A binder for the small ribosomal subunit protein bS6 from Nitrospirota faces a problem of mixed chemistry. The site is largely a face of β-strands, bordered by loops and helices, where aliphatic and aromatic side chains lie among acidic and basic ones. A partner must cover the nonpolar surface while accommodating the charges and backbone groups around it. Here the partner is a nanobody of 122 residues.

Target sequence: MNFYETAVILNPNSSENEMKSAIDKISSLITSNGGEILKIDNWGKRKLSYELNKQKYGLYIFFLFRSPAGTIRKIEDYFKVYDIVVKFLVIRLSKPQIATIPKNLFGDAPVNPDDINKVKEG

Starting nanobody: QVQLVESGGGLVQPGGSLRLSCAASGFNFRLAAIGWYRQAPGKQRELVARFFPLGGIEYADSVKGRFTISGDNAKNTVYLQMNSLKPEDTAVYYCNAQVFGPRFSGSGYDYWGQGTQVTVSS

Modelled complex:
């Protein structure tokens, strides 16, 4: 299991439903291939420093996740053919970078497992 | 580990120009939001300009058209070209990096430089 961070720029003219569908498809691709989503950040529409396919804006979505390495090829292959995705970048996190992830983003516990007092850890 | 080192501040006359530099290390430069904030005496720190991954840029309204943010991935350095400087631009300018996206602003993953003074006065 490796940790990954990806930035995805979607077509700025996408409807809210199209954006939600794209996020869901990307998320499902990650989870169905052995991965776990830690955080999805919607940064919204941002002005680009240059035109991209004649667009001056892009919709920015960030994914922080962990998965087997093989999942990345499937994600990137999907991004290449999914026309709502205008640009993307996937980077594997190094061990020092993993240490900077807020602990509250780890999926099993909104609280520290050691703080689960009496609800039965088994 | 994470370091942000600003340089390029100084004293300049109204209408003059300065170029600030921020040398960054210890994080994934390509997936961080990196930019500049400033704080004048007695005022709150405010955003000036910020890079997003994949070329997104944000400027404060007060500096649009006068300031230009740019980056050099080979040197892990962000620049702020400040033209047509005004007395109200006088402030300490801080480099900021938001690792894992802007939603971590003010969290333990929001890193600041020591600041560089810019003074605009005749």
């Amino acid at each position: 299991m490796n940790f990954y961070e990806t930035a995805v720029i979607l077509n700025p003219n996408s409807s809210e439903n199209e954006m939600k569908s794209a996020i869901d498809k990307i998320s499902s691709l990650i989870t169905s291939n052995g991965g776990e989503i830690l955080k999805i950040d919607n940064w919204g529409k941002r002005k680009l420093s240059y035109e991209l396919n004649k667009q001056k804006y892009g919709l920015y979505i960030f994914f922080l996740f962990r998965s087997p390495a093989g999942t990345i090829r499937k994600i990137e292959d999907y991004f290449k053919v999914y026309d709502i995705v205008v640009k993307f970048l996937v980077i594997r996190l190094s061990k020092p970078q993993i240490a900077t992830i807020p602990k509250n983003l780890f999926g099993d516990a909104p609280v520290n497992p050691d703080d689960i007092n009496k609800v039965k850890e088994g | 580990q994470v370091q942000l080192v600003e340089s390029g501040g100084g004293l300049v006359q109204p209408g003059g120009s300065l170029r600030l530099s921020c040398a960054a290390s210890g994080f994934n430069f390509r997936l961080a939001a990196i930019g500049w904030y400033r704080q004048a005496p007695g005022k709150q720190r405010e955003l000036v300009a910020r890079f997003f991954p994949l070329g997104g840029i944000e400027y404060a309204d007060s500096v649009k058209g006068r300031f230009t943010i740019s980056g050099d991935n080979a040197k892990n350095t962000v620049y702020l070209q400040m033209n047509s400087l005004k007395p109200e631009d006088t402030a300490v300018y801080y480099c900021n990096a938001q690792v894992f996206g802007p939603r971590f602003s003010g969290s333990g993953y929001d890193y600041w430089g020591q600041g560089t003074q810019v003074t605009v006065s005749s």

Nothing has been tested at the bench: all structures and effects on binding are computed predictions. Numbering runs sequentially along each chain and follows no antibody scheme. Each step makes an edit to the incumbent, the best design up to that point, and is judged against it.

## Step 1: Y109R

Once Y109R is made, the predicted interaction with the target stays about as strong as before. In the binder's CDR3, Y109 rests against target T100, I101 and P102, whereas arginine finds no lasting partner. The pose shifts: binder F52 leaves target W43 and R46, while binder F100 reaches target W43. Such exchanges may offset the lost ring contacts. The starting design remains the incumbent.

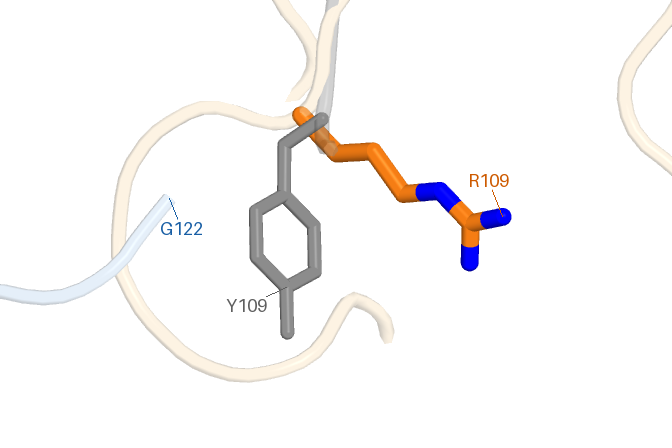
Y109R near target G122, with the old binder superposed on the new pose; in the close-ups, the old side chain is gray, the new one orange and target residues blue. Only one of the repeated predictions is pictured each time, with dashes for its possible hydrogen bonds; the discussion ignores those that don't recur across predictions.

## Step 2: F104E

With F104E, the binder ends up binding far better in the model. This CDR3 phenylalanine lies against target K39 and P102; the glutamate instead forms a salt bridge with target R46. Binder R50 also sits near that arginine, so an added carboxylate plausibly eases a crowding of positive charge. CDR1 gains contacts too, including a hydrogen bond from the binder's F27 backbone to target Q97. The edit is carried forward.

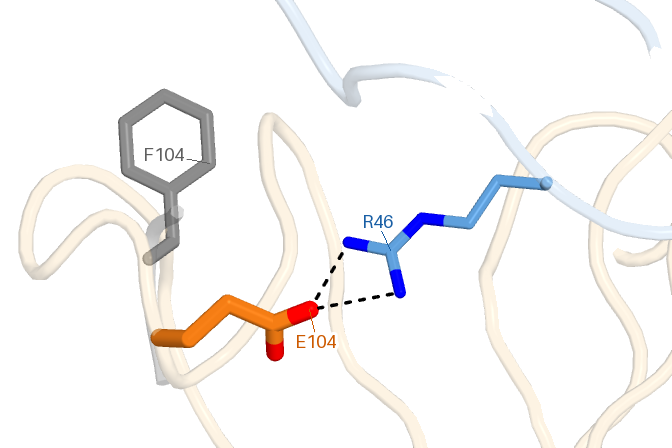
F104E and target R46, with the old binder superposed on the new pose.

## Step 3: F100V

Introducing F100V is predicted to lower binding sharply. The ring of binder F100, in CDR3, reaches across target E5, K39, F62, L64, T100, I101 and P102, and its backbone hydrogen-bonds to K39. Valine retains only its packing against K39. It is nonpolar but probably too short to fill this space, and the edit is discarded.

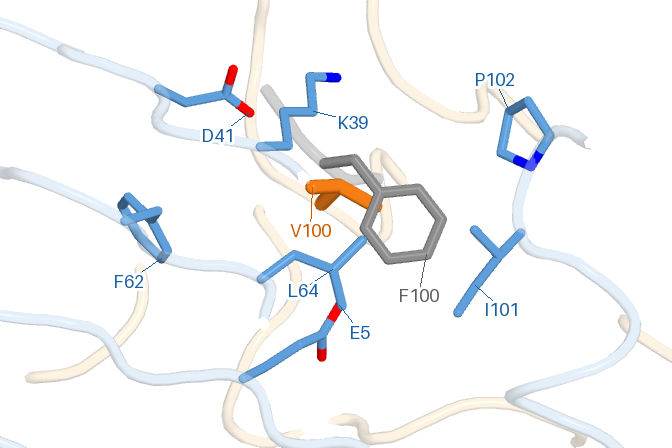
F100V among target E5, K39, F62, L64, I101 and P102.

## Step 4: G56K

For G56K, the prediction points to a large loss of affinity. Binder G56, in CDR2, hydrogen-bonds through its backbone to target Y60. With lysine, the complex cannot be modelled reliably, so any explanation is an inference: the loop may need glycine's small size or flexibility, and a cation may be unwelcome near target R46 and K47. Glycine stays.

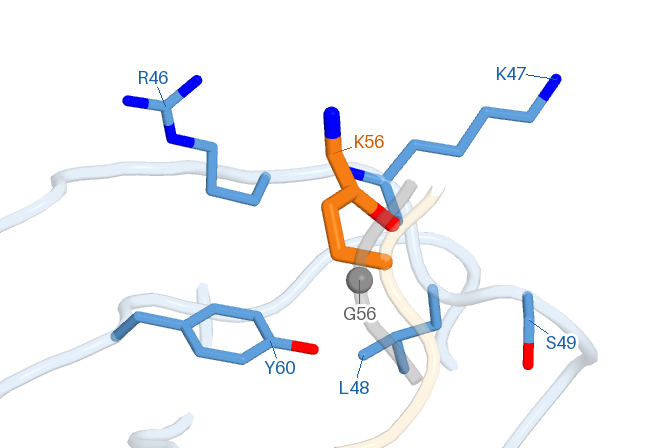
G56K beside target R46, K47, S49 and Y60.

## Step 5: L54I

Applied to the incumbent, L54I strongly disfavors predicted binding. Both isomers, at this CDR2 position, touch target A7, I9, K87, F88 and L89. However, leucine's backbone hydrogen bond to target Y50 disappears, as do the bridge from binder E104 to target R46 and the backbone bond from binder S107 to target K39. Branching next to the main chain may reseat the loop enough to disturb distant contacts. Leucine is retained.

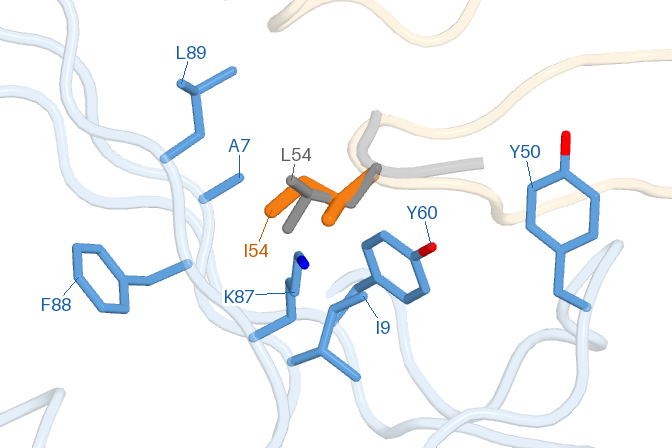
L54I with target A7, I9, Y50, K87, F88 and L89.

## Step 6: G55R

Once G55R is made, the modelled interaction is severely undermined. Binder G55 ties CDR2 to target S49 through hydrogen bonding that includes a direct pairing of the two backbones. The arginine variant yields no dependable placement on the target. So close an approach probably leaves little room for a long, charged side chain, and the incumbent stands.

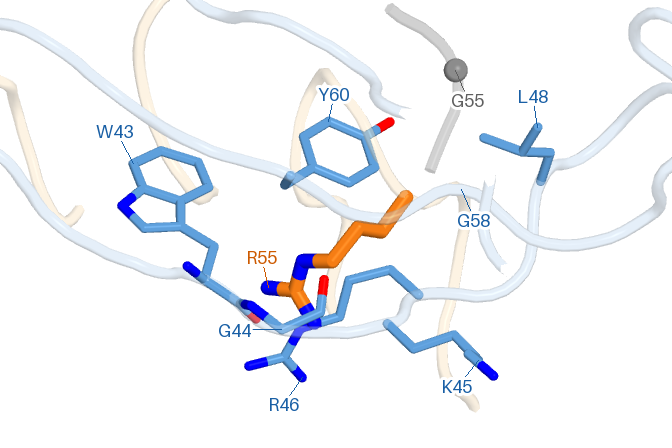
G55R near target W43, R46, L48 and Y60, with the variant superposed on the earlier design's pose.

## Step 7: F100Y

As for F100Y, the binder is expected to end up binding better. Tyrosine keeps phenylalanine's backbone bond to target K39 and its packing against K39, F62, L64 and P102, while giving up target E5, T100 and I101. Elsewhere, binder G26 gains a backbone bond to target T100, binder N28 meets target L93, and binder E104 settles against target R46.

No hydrogen bond appears for the new hydroxyl, so the benefit may come from a small reseating of the loops. Taken with the valine result, this suggests that the position needs a ring's reach. The variant becomes the incumbent.

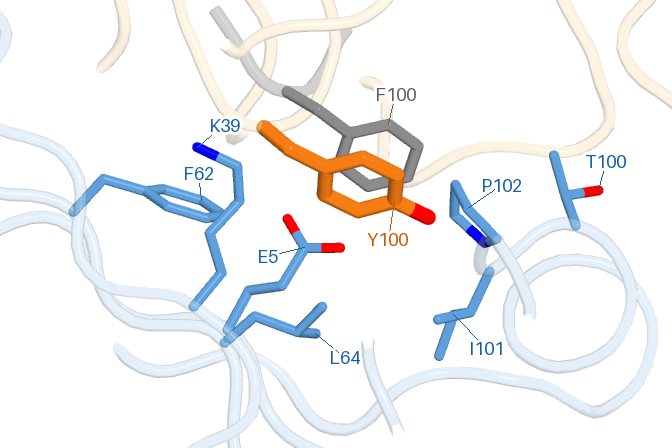
F100Y among target E5, K39, F62, L64, T100, I101 and P102.

## Step 8: S105R

Introducing S105R lowers computed binding. Binder S105, in CDR3, hydrogen-bonds to target D41. Although arginine might seem a natural partner for that acid, it bonds instead to the backbone of target N42 and brings its charge near target R46. Repulsion and the lost serine bond are plausible costs, and binder N28 and L31 also shed contacts. The edit is dropped.

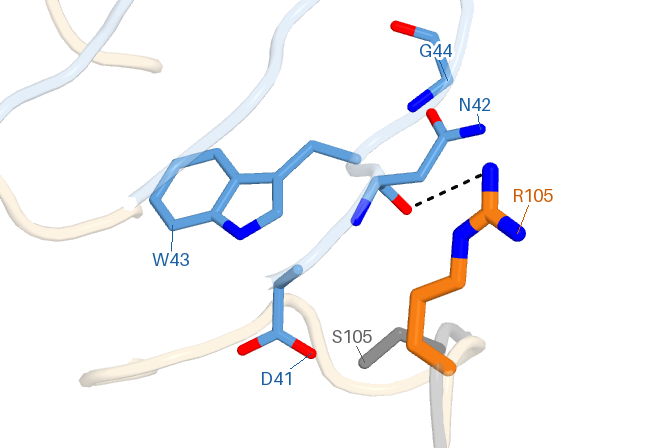
S105R beside target D41, N42, W43 and G44.

## Step 9: D110R

The modelled reading of D110R is a large loss of affinity. Binder D110, late in CDR3, has no persistent target contact, and arginine merely grazes target K118. In CDR1, binder N28 trades its packing against target E5 and L93 for a hydrogen bond to Q97, and binder L31 leaves target T6. The local contacts do not explain so large an effect. Aspartate stays.

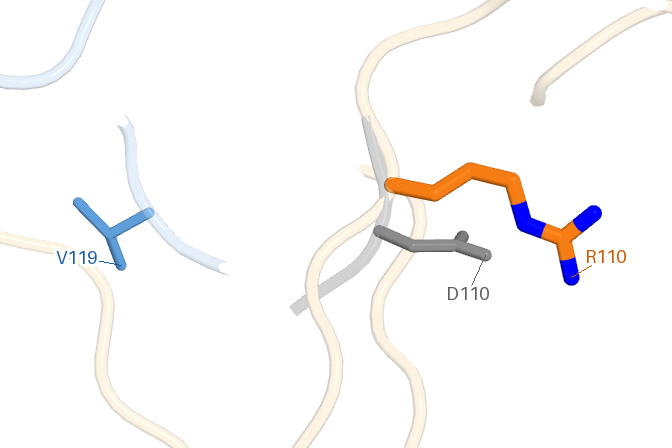
D110R and target V119.

## Step 10: F27W

Applied to the incumbent, F27W heavily disfavors binding in the model. Binder F27, in CDR1, contacts target Q97 through a backbone hydrogen bond, which tryptophan fails to keep. Its neighbors also suffer, with G26 losing target T100 and N28 losing target E5. The bulkier ring probably reshapes the loop, and even a new salt bridge from binder R30 to target E5 does not compensate. The edit is rejected.

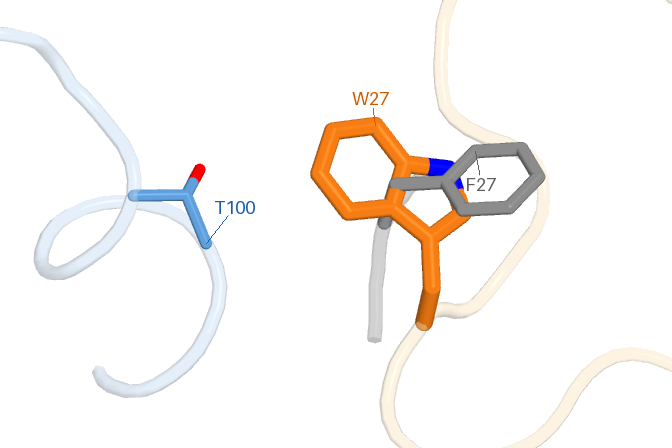
F27W and target T100, with the old binder superposed on the new pose.

## Step 11: S107T

Once S107T is made, predicted binding is essentially preserved. Serine and threonine at this CDR3 position both hydrogen-bond to target K39 and D41, although threonine lacks serine's additional backbone bond to K39. A hydroxyl can donate to the acid and accept from the amine, and keeping it appears sufficient. With no clear gain, the incumbent keeps serine.

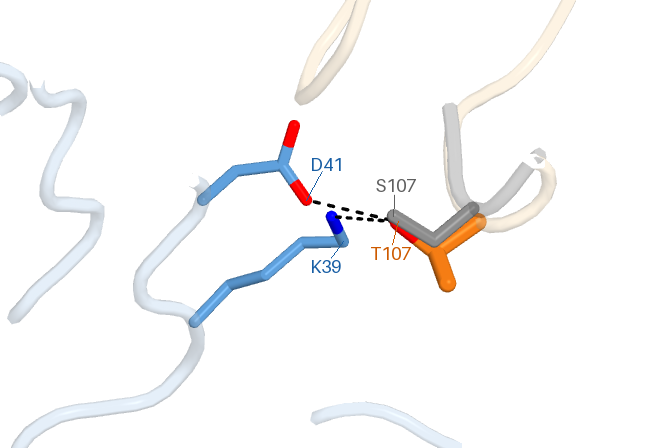
S107T with target K39 and D41.

## Step 12: D110S

With D110S, the binder ends up with weaker predicted binding. Neither residue holds on to the target, yet binder N28 again leaves target L93, binder L31 leaves target T6, and binder E104 loses its packing against target R46. Removing the charge costs less than reversing it did. The aspartate may therefore act indirectly, through loop shape or overall charge, and it is retained.

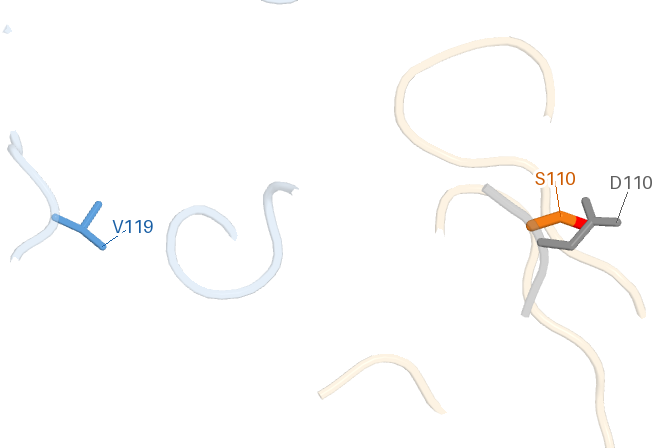
D110S and target V119.

## Step 13: L31Y

Introducing L31Y is expected to reduce binding greatly. Binder L31, in CDR1, nestles among target E5, T6, A7, L89 and I91 on the strand face. With tyrosine, the model settles on no trustworthy arrangement of the complex. A longer, rigid ring probably cannot fit a niche that suits leucine, and the incumbent is unchanged.

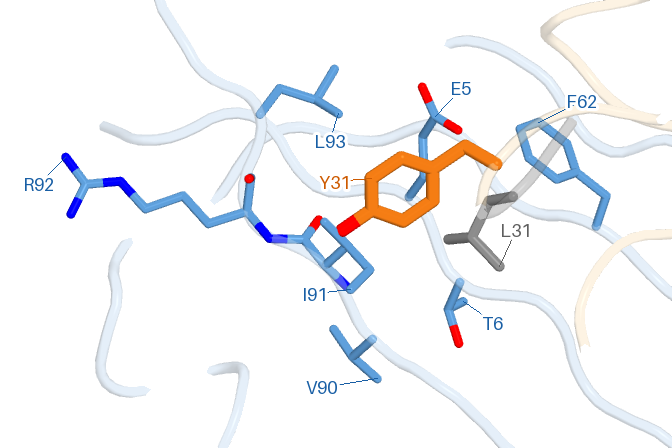
L31Y near target E5, T6, F62 and I91, with the variant superposed on the earlier design's pose.

## Step 14: F52P

For F52P, the likely result by computation is a steep fall in affinity. Binder F52, in CDR2, lies against target W43, R46 and Y60, good company for an aromatic ring. The proline variant cannot be placed with confidence. It removes the ring and restricts the backbone just before binder P53, and either change could be responsible. Phenylalanine stays.

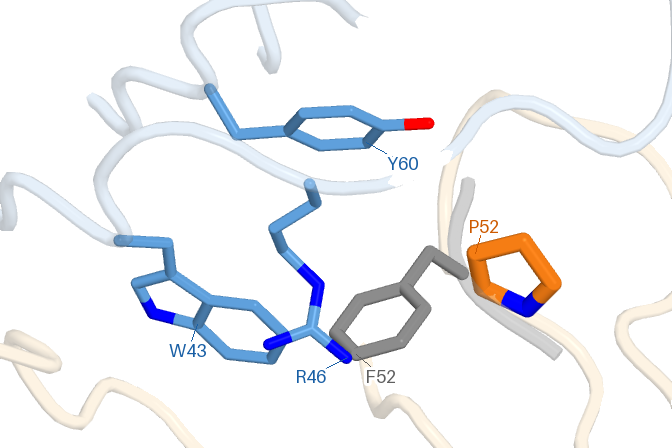
F52P with target W43, R46 and Y60.

## Step 15: R50D

Applied to the incumbent, R50D markedly disfavors predicted binding. Binder R50, in CDR2, sits near the similarly charged target R46, but aspartate forms no salt bridge there, nor any other stable contact. Meanwhile binder F52 loses target Y60, and binder P53 moves from target W43 to F62. The arginine may support the loop's position in a way that outweighs any repulsion. The edit is not kept.

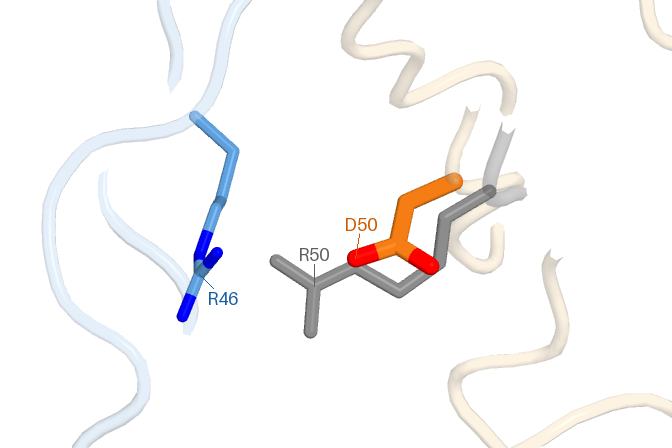
R50D and target R46.

## The resulting design

The best design overall is that of step 7, carrying F104E+F100Y. It is predicted to bind far better than the starting nanobody, and its modelled interface is of moderate confidence.

Final sequence: QVQLVESGGGLVQPGGSLRLSCAASGFNFRLAAIGWYRQAPGKQRELVARFFPLGGIEYADSVKGRFTISGDNAKNTVYLQMNSLKPEDTAVYYCNAQVYGPRESGSGYDYWGQGTQVTVSS

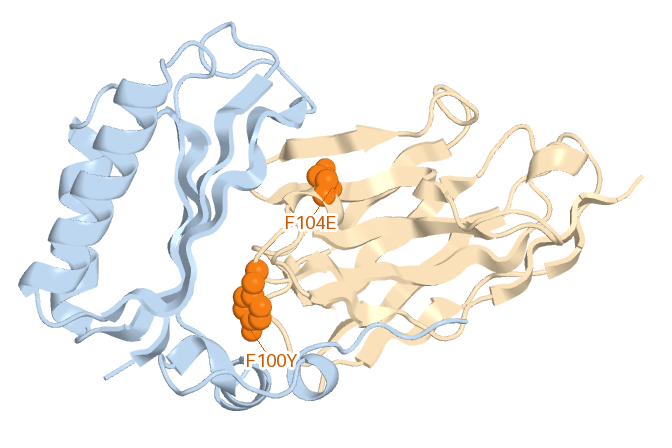
The final complex, with the target pale blue, the binder pale orange and the side chains that differ from the start as orange spheres.

The predictions favor closely fitted nonpolar side chains on the strand face. Leucine suits binder position 31, against target A7, L89 and I91, and position 54, against target A7, I9 and F88. Phenylalanine suits position 52, beside target W43 and Y60, and position 27, where it may shape CDR1. Binder position 100 wants an aromatic ring, preferably tyrosine, against target F62 and L64.

At the polar margins, the predictions favor glutamate at binder position 104 to meet target R46, serine at 105 for target D41, and serine or threonine at 107 for target K39 and D41. Glycines at binder positions 55 and 56 bring the backbone up to target S49 and Y60.

They argue against long cations at binder positions 55, 56 and 105, larger rings at 27 and 31, valine at 100, proline at 52 and isoleucine at 54. They also caution against replacing binder R50 or D110 merely because one looks repulsive and the other idle, since every tested change to either lowers predicted binding.